# Antibody substitutions against a FeoA domain-containing protein

Target, a FeoA domain-containing protein from Desulfovibrionales: MGAYPLNHFPSGSKVTISSLNAGNGARSKLYAMGLTPGTSIEITSCGGGPCRMKVRNSELVLGQGLASKILAFSSE

Starting antibody Fv, with heavy (H:) and light (L:) chains each numbered sequentially: VH: EVQLQESGPSLVKPSQTLSLTCSVTGDSVTSGFWSWIRKFPGNKLEYMGYITYSGSAYYHPSLKSRISITRDTSKNQYYLQLNSVTTEDTATYYCARDSIDYWGQGTSVTVSS VL: DIVLTQSPATLSVTPGDSVSLSCRASQSVGTLLHWYQQKSHESPRLLIKYASTRVSGIPSRFSGSGSGTDFTLSINSVETEDFGMYFCQQVFTLPNTFGGGTKLEIK

Predicted structure:
């Protein structure tokens, strides 16, 4: 299983960020939210609306635009 | 066991649209990532794109203006359309469950007048 | 795009020889690199996933190593069924890319 945009994974997926495919502005915003390479994410929902996820016991919500800039691979 | 089988024309004229079908058994096209890959003469492989469980697609940037990957969940099939083909699109086309373990047999497509 | 450079382009060997095939990436791909074998008129077969994990059913004479930019597929004591093409693929970022291949042929 390779790395894919975060918003392409089904609900319930456990993934690890491999890289950010983002310009400097989006990258800085994602880093400020603690979304860096190596971060583990559990996707709770992302079916065409905002992507909801758990990261380090916190819940985050990203729009499809920002979620699509995160490349992640399955942790399973 | 997951199996994939490509079908479609073996000869397409320049400027026409190449249309291929991948028939999937043993798994659902609504589960996972389903890709198209082609091998050019000279053994160069190109990852063309994929369709996800939800019907969203990714396309290689060099193909984005003329490629479409779609599916029919009732037939458990997914499709490749490549518009405005040239002789440089001559290749063996593979469907695959993405990148790990299941490939179709491949179908040879020649683009020629 | 990440370019994968495989060397040598052709490797001529006698059955029983041990060989190493190289794949170099233009930037780090961590361990997100796969190795495939493709024989004439067949589809690719996954041998090694994630740089070093042999796929179930693949003979133990195949092994993979490396991380970052430098990767090696090793075949200890080549058998006649091993001749064919070998490709590496990075799955670290999109678009996924393949190396140009190494042809393993009988001397």
């Amino acid at each position: 299983m390779g790395a894919y945009p975060l918003n392409h994974f089904p609900s319930g997926s456990k993934v690890t960020i491999s890289s950010l495919n983002a310009g400097n502005g989006a990258r800085s915003k994602l880093y400020a939210m603690g979304l860096t390479p190596g971060t583990s994410i559990e996707i709770t929902s992302c079916g065409g609306g905002p992507c909801r996820m758990k990261v380090r016991n916190s819940e985050l919500v990203l729009g499809q635009g920002l979620a699509s800039k995160i490349l992640a691979f399955s942790s399973e | 066991e997951v199996q994939l089988q490509e079908s479609g024309p073996s000869l397409v004229k320049p400027s026409q649209t190449l249309s291929l079908t991948c028939s999937v058994t043993g798994d659902s096209v609504t589960s996972g990532f389903w890709s198209w890959i082609r091998k050019f003469p000279g053994n160069k492989l190109e990852y063309m794109g994929y369709i996800t469980y939800s019907g969203s697609a990714y396309y290689h940037p060099s193909l984005k203006s003329r490629i479409s990957i779609t599916r029919d969940t009732s037939k458990n099939q997914y499709y490749l359309q490549l518009n405005s083909v040239t002789t440089e699109d001559t290749a063996t086309y593979y469907c695959a469950r993405d990148s790990i373990d299941y490939w179709g047999q491949g179908t040879s497509v020649t683009v020629s007048s | 795009d990440i370019v994968l450079t495989q060397s040598p382009a052709t490797l001529s060997v006698t059955p029983g020889d041990s060989v190493s095939l190289s794949c170099r990436a233009s930037q780090s791909v961590g361990t997100l690199l796969h190795w495939y074998q493709q024989k004439s008129h067949e589809s690719p077969r996954l041998l090694i996933k994630y740089a070093s994990t042999r796929v179930s059913g693949i003979p133990s004479r195949f092994s993979g190593s490396g991380s970052g930019t430098d990767f090696t597929l090793s075949i200890n004591s080549v058998e006649t069924e091993d001749f064919g093409m070998y490709f590496c693929q990075q799955v670290f970022t999109l678009p996924n890319t393949f190396g140009g291949g190494t042809k393993l042929e009988i001397k």

All structures and outcomes here are predictions, and none rests on a binding measurement.

## H:T52->S

Problem: H:T52 in CDR-H2 packs against target histidine H8 (target residues carry no prefix). What does removing its methyl group do?

Solution: The substitution is expected to enhance affinity and is kept. Serine only grazes H8, so contacts do not explain the gain.

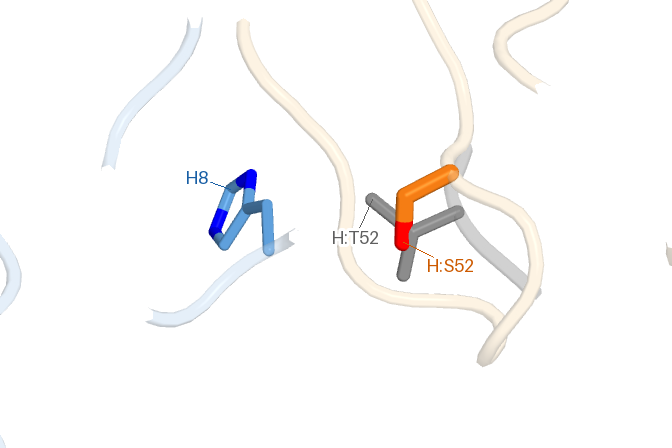
H:T52->S beside H8, with the old side chain gray, the new one orange and the target blue. Dashes in these pictures mark polar contacts in a single prediction; only those that persist from model to model count as bonds in the text.

## H:F33->Y, H:Y50->Q, H:Y53->I, H:A57->T

Problem: H:F33 touches M1, Y4, H8 and F9. H:Y50 contacts Y4 and hydrogen-bonds to H8, which H:A57 brushes. H:Y53 lies against H8, F9 and P10, bonding to the F9 backbone. Can all four change together?

Solution: This variant ranks far lower and has no reliable pose. Disturbing several aromatic residues around H8 may be responsible.

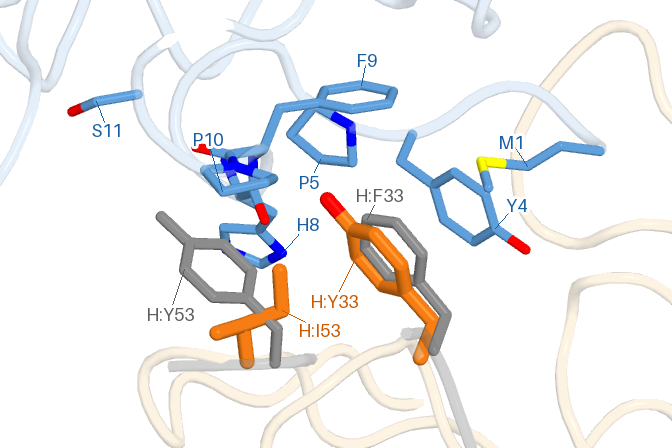
H:F33->Y and H:Y53->I near Y4, H8, F9 and P10, overlaid on the earlier pose.

## H:S54->G, H:I100->G

Problem: Neither H:S54 in CDR-H2 nor H:I100 in CDR-H3 steadily touches the target. Would glycines matter?

Solution: The predicted gain is large, and both are carried forward. H:G100 merely brushes M1, but H:D98 now packs against M1 and hydrogen-bonds to the M1 and G2 backbone. Glycine's flexibility may let CDR-H3 settle around the target's N-terminus, though neither substitution is tested alone.

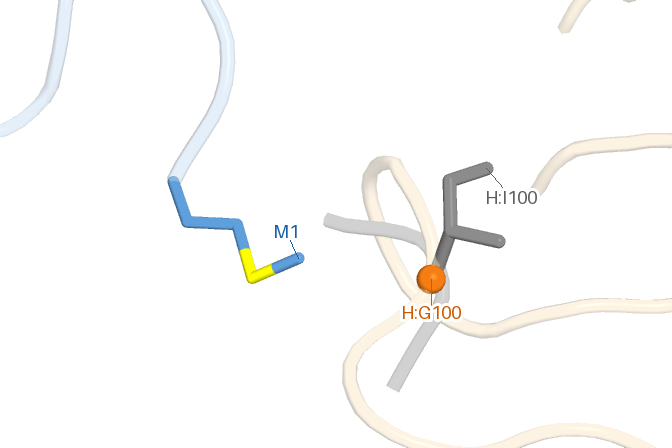
H:I100->G beside M1.

## H:Y53->L, H:D98->M

Problem: H:Y53 spans H8 to P10, while H:D98 hydrogen-bonds to Y4 and the M1 and G2 backbone. How do hydrophobic replacements fare?

Solution: They are expected to reduce affinity sharply. Leucine reaches only P10. Methionine packs against M1 and Y4 without aspartate's hydrogen bonds, a plausible cost at this polar site.

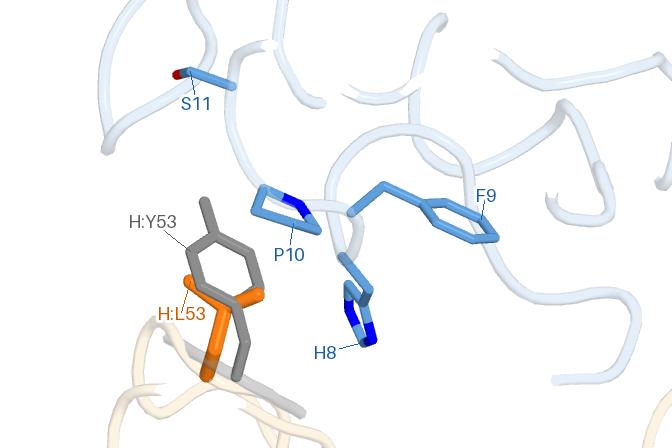
H:Y53->L near H8, F9 and P10.

## H:Y50->S, H:Y53->L

Problem: Both CDR-H2 tyrosines touch H8, with H:Y50 also against Y4 and H:Y53 against F9 and P10. Will smaller residues serve?

Solution: The result is a large predicted loss, without a dependable pose. Serine is probably too short to replace H:Y50's packing and its bond to H8.

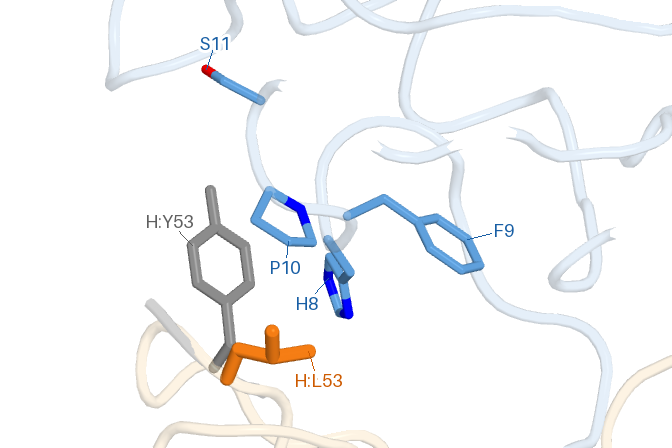
H:Y53->L near H8, F9 and P10.

## H:F33->H, H:Y50->T, H:Y53->G, H:S56->Y

Problem: All four existing residues touch H8. What happens when three rings are replaced and another is introduced at H:S56?

Solution: The variant ranks far below the best design so far. Its pose is too uncertain to identify a cause.

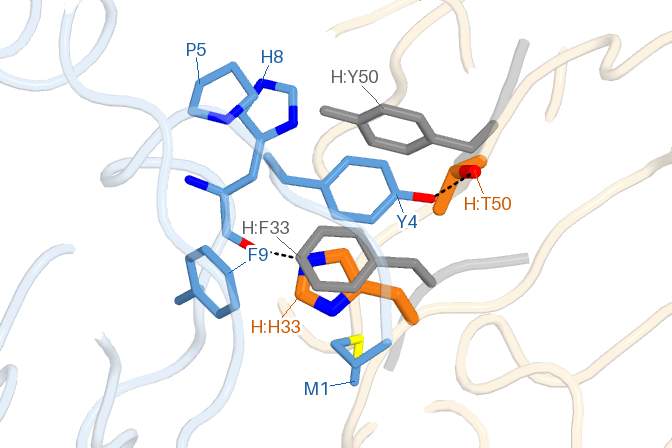
H:F33->H and H:Y50->T near Y4, H8 and F9.

## H:S99->L, L:F92->K

Problem: H:S99 touches M1. L:F92 in CDR-L3 rests on strand residues S18 and S19, its backbone bonding to S18. What do leucine and lysine bring?

Solution: The pair is expected to hurt greatly. Lysine retains the backbone bond but loses the packing. Leucine contacts G2 and Y4, perhaps crowding H:D98, which loses its bond to G2.

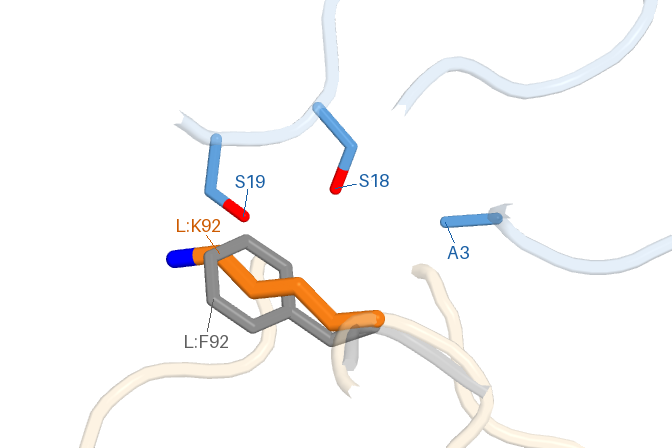
L:F92->K near A3, S18 and S19.

## H:Y53->F, H:D98->Y

Problem: H:Y53 bonds to the F9 backbone, and H:D98 to M1, G2 and Y4. Can different aromatic side chains fill these roles?

Solution: A large loss is predicted. Both rings pack against the target, but those hydrogen bonds vanish, and H:S99, H:D101 and L:H34 stop packing against M1. Tyrosine may be too bulky for aspartate's place.

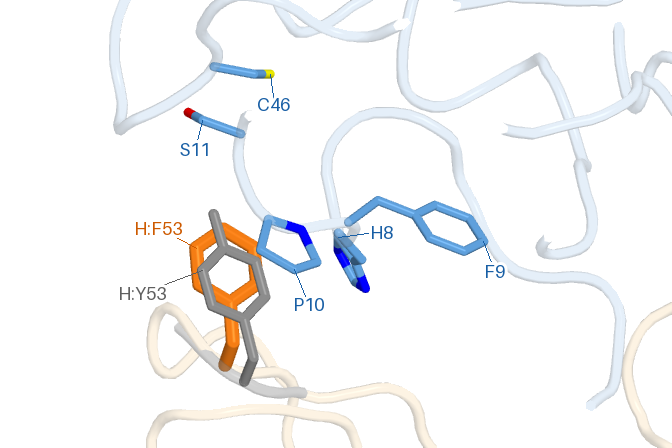
H:Y53->F near H8, F9 and P10.

## H:Y53->P, H:D101->N, L:V91->T, L:N96->Y

Problem: H:Y53 covers H8 to P10, and H:D101 touches M1. In CDR-L3, L:V91 contacts G2 and pairs with the A3 backbone, while L:N96 has no steady partner. What is the net effect?

Solution: The variant ranks higher and becomes the best design so far. Threonine adds a hydrogen bond to the M1 backbone. Tyrosine packs against G2 and Y4 and bonds to the A3 backbone, while asparagine stays against M1.

Proline touches only P10, so H:Y53 is dispensable in this combination. The new light-chain contacts may outweigh its removal, but no single substitution can be credited.

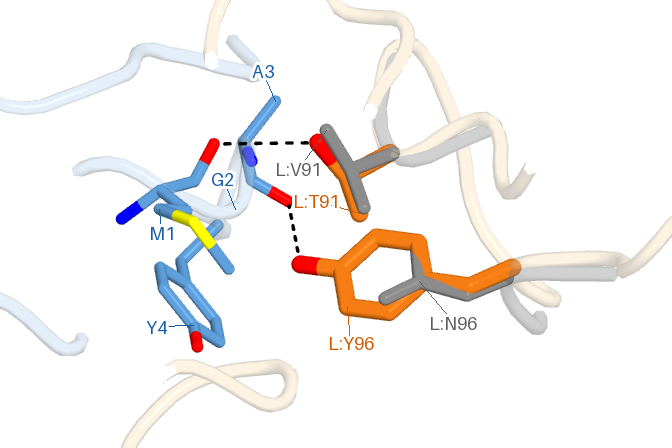
L:V91->T and L:N96->Y beside M1, G2, A3 and Y4.

## L:T91->Y, L:F92->Q

Problem: L:T91 bonds to M1 and A3, and L:F92 covers S18 and S19. How does moving the aromatic ring one position along CDR-L3 affect them?

Solution: It is expected to hurt badly. Glutamine bonds to S18 but loses the packing. Tyrosine retains the A3 pairing without the M1 bond, and its bulk may explain why L:H34, L:L46 and L:K49 lose M1.

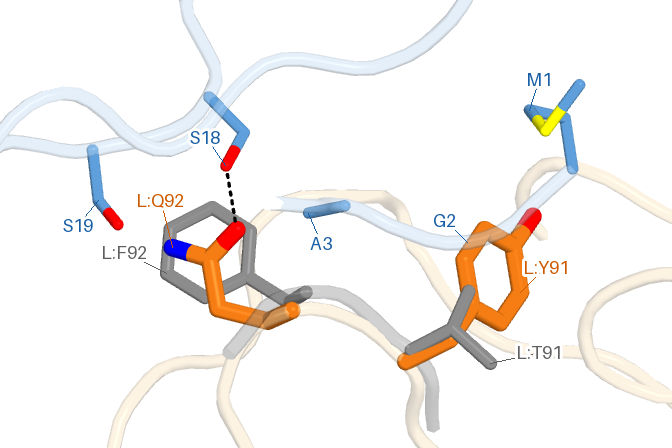
L:T91->Y and L:F92->Q near M1, G2, A3, S18 and S19.

## H:Y50->T, H:S56->Q, H:D98->L, L:K49->Y

Problem: H:Y50 and H:S56 touch H8, while H:D98 and framework residue L:K49 contact M1. Can both patches be remodelled?

Solution: This variant ranks much lower. Threonine contacts Y4 but leaves H8, to which glutamine now bonds. L:Y49 still touches M1. Leucine scarcely reaches M1 or Y4, again suggesting that H:D98's hydrogen bonds matter.

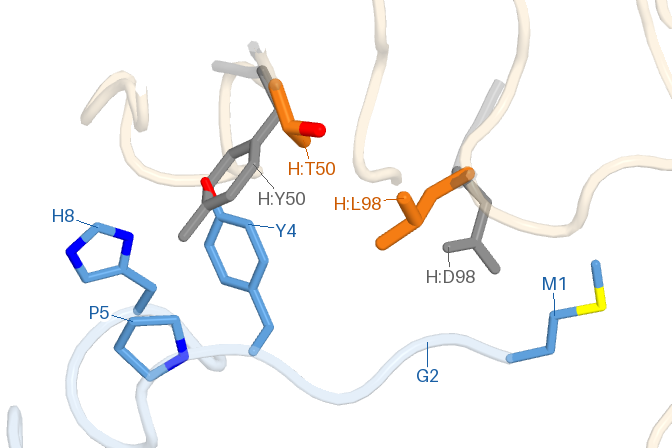
H:D98->L and H:Y50->T near M1, G2, Y4 and H8.

## H:F33->Y

Problem: H:F33 in CDR-H1 packs against Y4, H8 and F9. Does adding a hydroxyl help?

Solution: It is expected to reduce affinity. Tyrosine bonds to the H8 backbone but loses F9, while H:D98 loses its G2 bond and L:Y96 its Y4 packing. The new bond apparently cannot offset the altered fit.

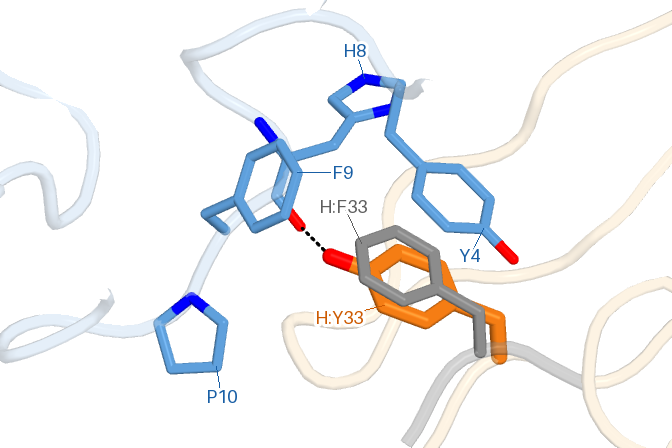
H:F33->Y among Y4, H8, F9 and P10.

## H:F33->L

Problem: Could leucine, also hydrophobic, replace phenylalanine against Y4, H8 and F9?

Solution: This is a predicted loss. Leucine reaches only Y4, suggesting that spanning these aromatic neighbours takes a broad, flat ring.

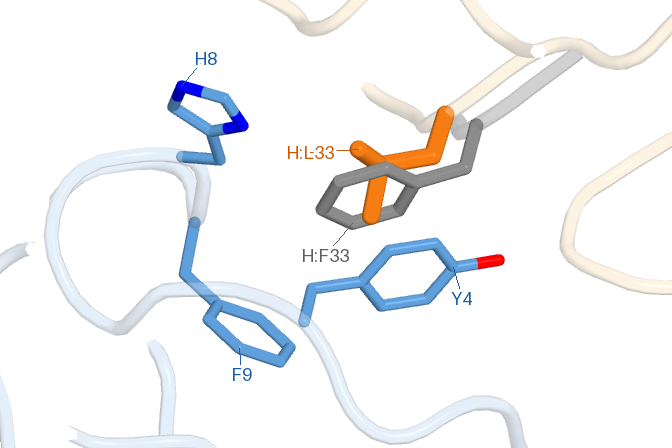
H:F33->L near Y4, H8 and F9.

## H:S52->D, L:Y50->L

Problem: H:S52 now packs against H8, and L:Y50 in CDR-L2 bridges M1 and F73. How do aspartate and leucine compare?

Solution: Together they rank far lower. Aspartate stays against H8, although H:S56 loses that contact. Leucine has no steady partner and L:K49 leaves M1, so the missing ring is a plausible cause.

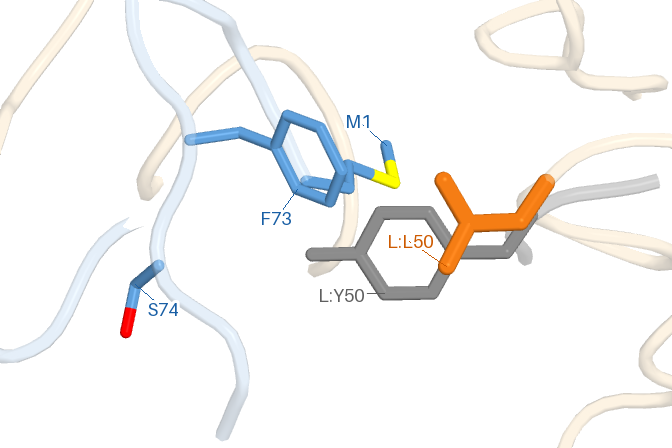
L:Y50->L near M1, F73 and S74.

## H:F33->Q, H:Y50->K, H:S56->W, L:F92->Y

Problem: H:F33, H:Y50 and H:S56 surround H8, while L:F92 lies on S18 and S19. What follows from these four substitutions?

Solution: The predicted loss is large, and no trustworthy pose emerges. Flexible polar side chains may be poor replacements for the rings beside Y4 and H8.

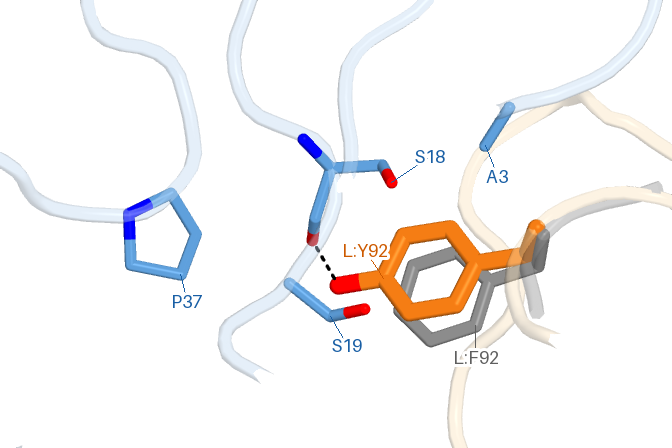
L:F92->Y near A3, S18 and S19.

## H:S99->P, H:N101->D

Problem: H:S99 lightly touches M1, G2 and Y4, and H:N101 packs against M1. What if CDR-H3 gains a proline and regains its aspartate?

Solution: The pair is expected to hurt. Proline contacts M1, but H:D101 does not, and H:D98 loses its bonds to M1 and G2. A stiffer loop or the added charge may displace H:D98.

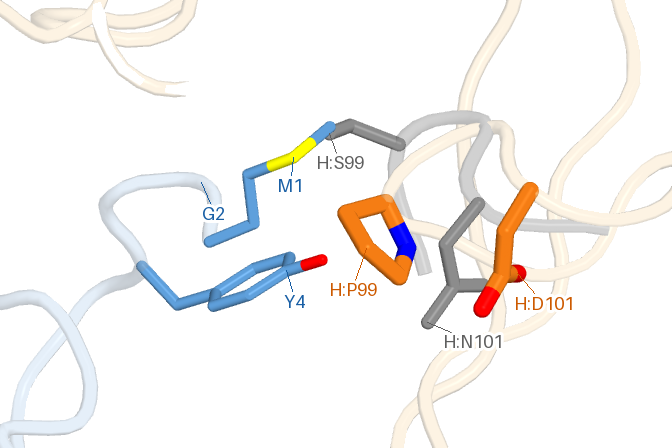
H:S99->P and H:N101->D near M1, G2 and Y4.

## H:S56->H

Problem: H:S56 touches H8. Does a larger side chain make a difference?

Solution: The variant ranks about the same and is not kept. Histidine also packs against H8, suggesting spare room but little to gain from the ring.

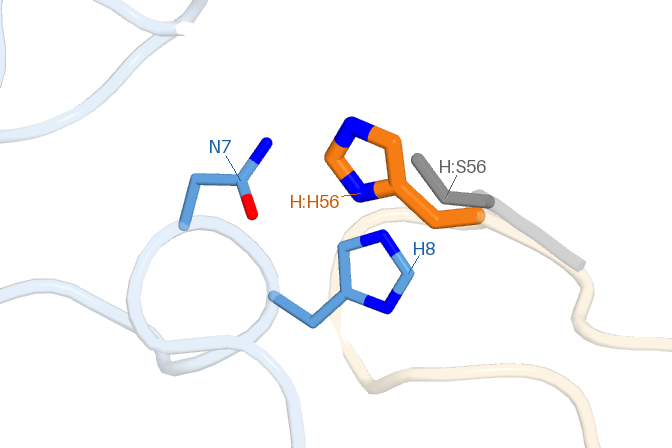
H:S56->H beside N7 and H8.

## H:F33->R, H:P53->Q, H:S56->L, L:L94->V

Problem: H:F33 contacts Y4, H8 and F9. H:P53 touches P10, H:S56 touches H8, and L:L94 touches P5. How does this combination fare?

Solution: It is expected to reduce affinity. Glutamine and leucine retain their partners, while valine trades P5 for L71. Arginine keeps Y4 and bonds to the H8 backbone, but its lost packing on H8 and F9 may contribute, as may H:D98's lost G2 bond.

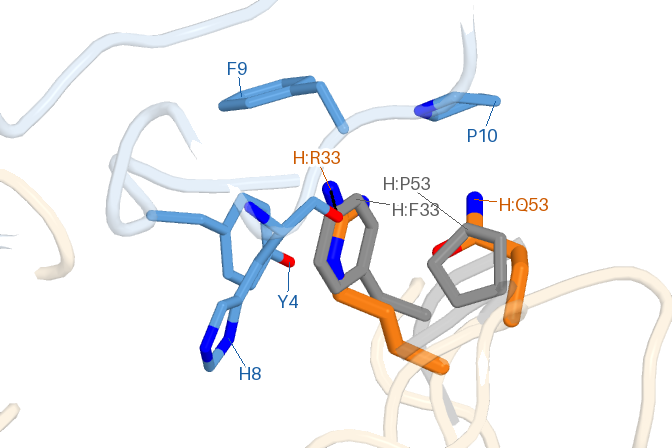
H:F33->R and H:P53->Q near Y4, H8, F9 and P10.

## What this target wants from a binder

The best design carries H:T52->S, H:Y53->P, H:S54->G, H:I100->G, H:D101->N, L:V91->T and L:N96->Y. It ranks far higher than the start, with a confidently predicted interface.

Final sequence: VH: EVQLQESGPSLVKPSQTLSLTCSVTGDSVTSGFWSWIRKFPGNKLEYMGYISPGGSAYYHPSLKSRISITRDTSKNQYYLQLNSVTTEDTATYYCARDSGNYWGQGTSVTVSS VL: DIVLTQSPATLSVTPGDSVSLSCRASQSVGTLLHWYQQKSHESPRLLIKYASTRVSGIPSRFSGSGSGTDFTLSINSVETEDFGMYFCQQTFTLPYTFGGGTKLEIK

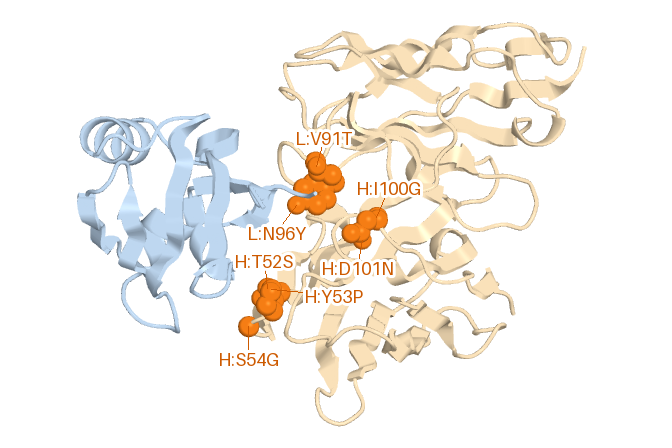
The final complex, with the target pale blue, the binder pale orange and the changed side chains as orange spheres.

The predictions favor polar partners for the target's N-terminal backbone: H:D98 for M1 and G2, L:T91 for M1 and A3, and L:Y96 for A3. They also favor the glycine pair at H:54 and H:100, perhaps for loop freedom.

Aromatic rings carry much of the packing: H:F33 against Y4, H8 and F9, H:Y50 against Y4 and H8, L:Y50 against M1 and F73, and L:F92 against S18 and S19. Only H:F33 is tested alone, so the others are less certain. Serine is preferred to threonine at H:52, while H:56 tolerates histidine and H:53 accepts proline in combination.

The predictions argue against trading H:D98's hydrogen bonds for hydrophobic bulk, crowding M1 and G2 from H:99 or L:91, and replacing several rings around H8 at once.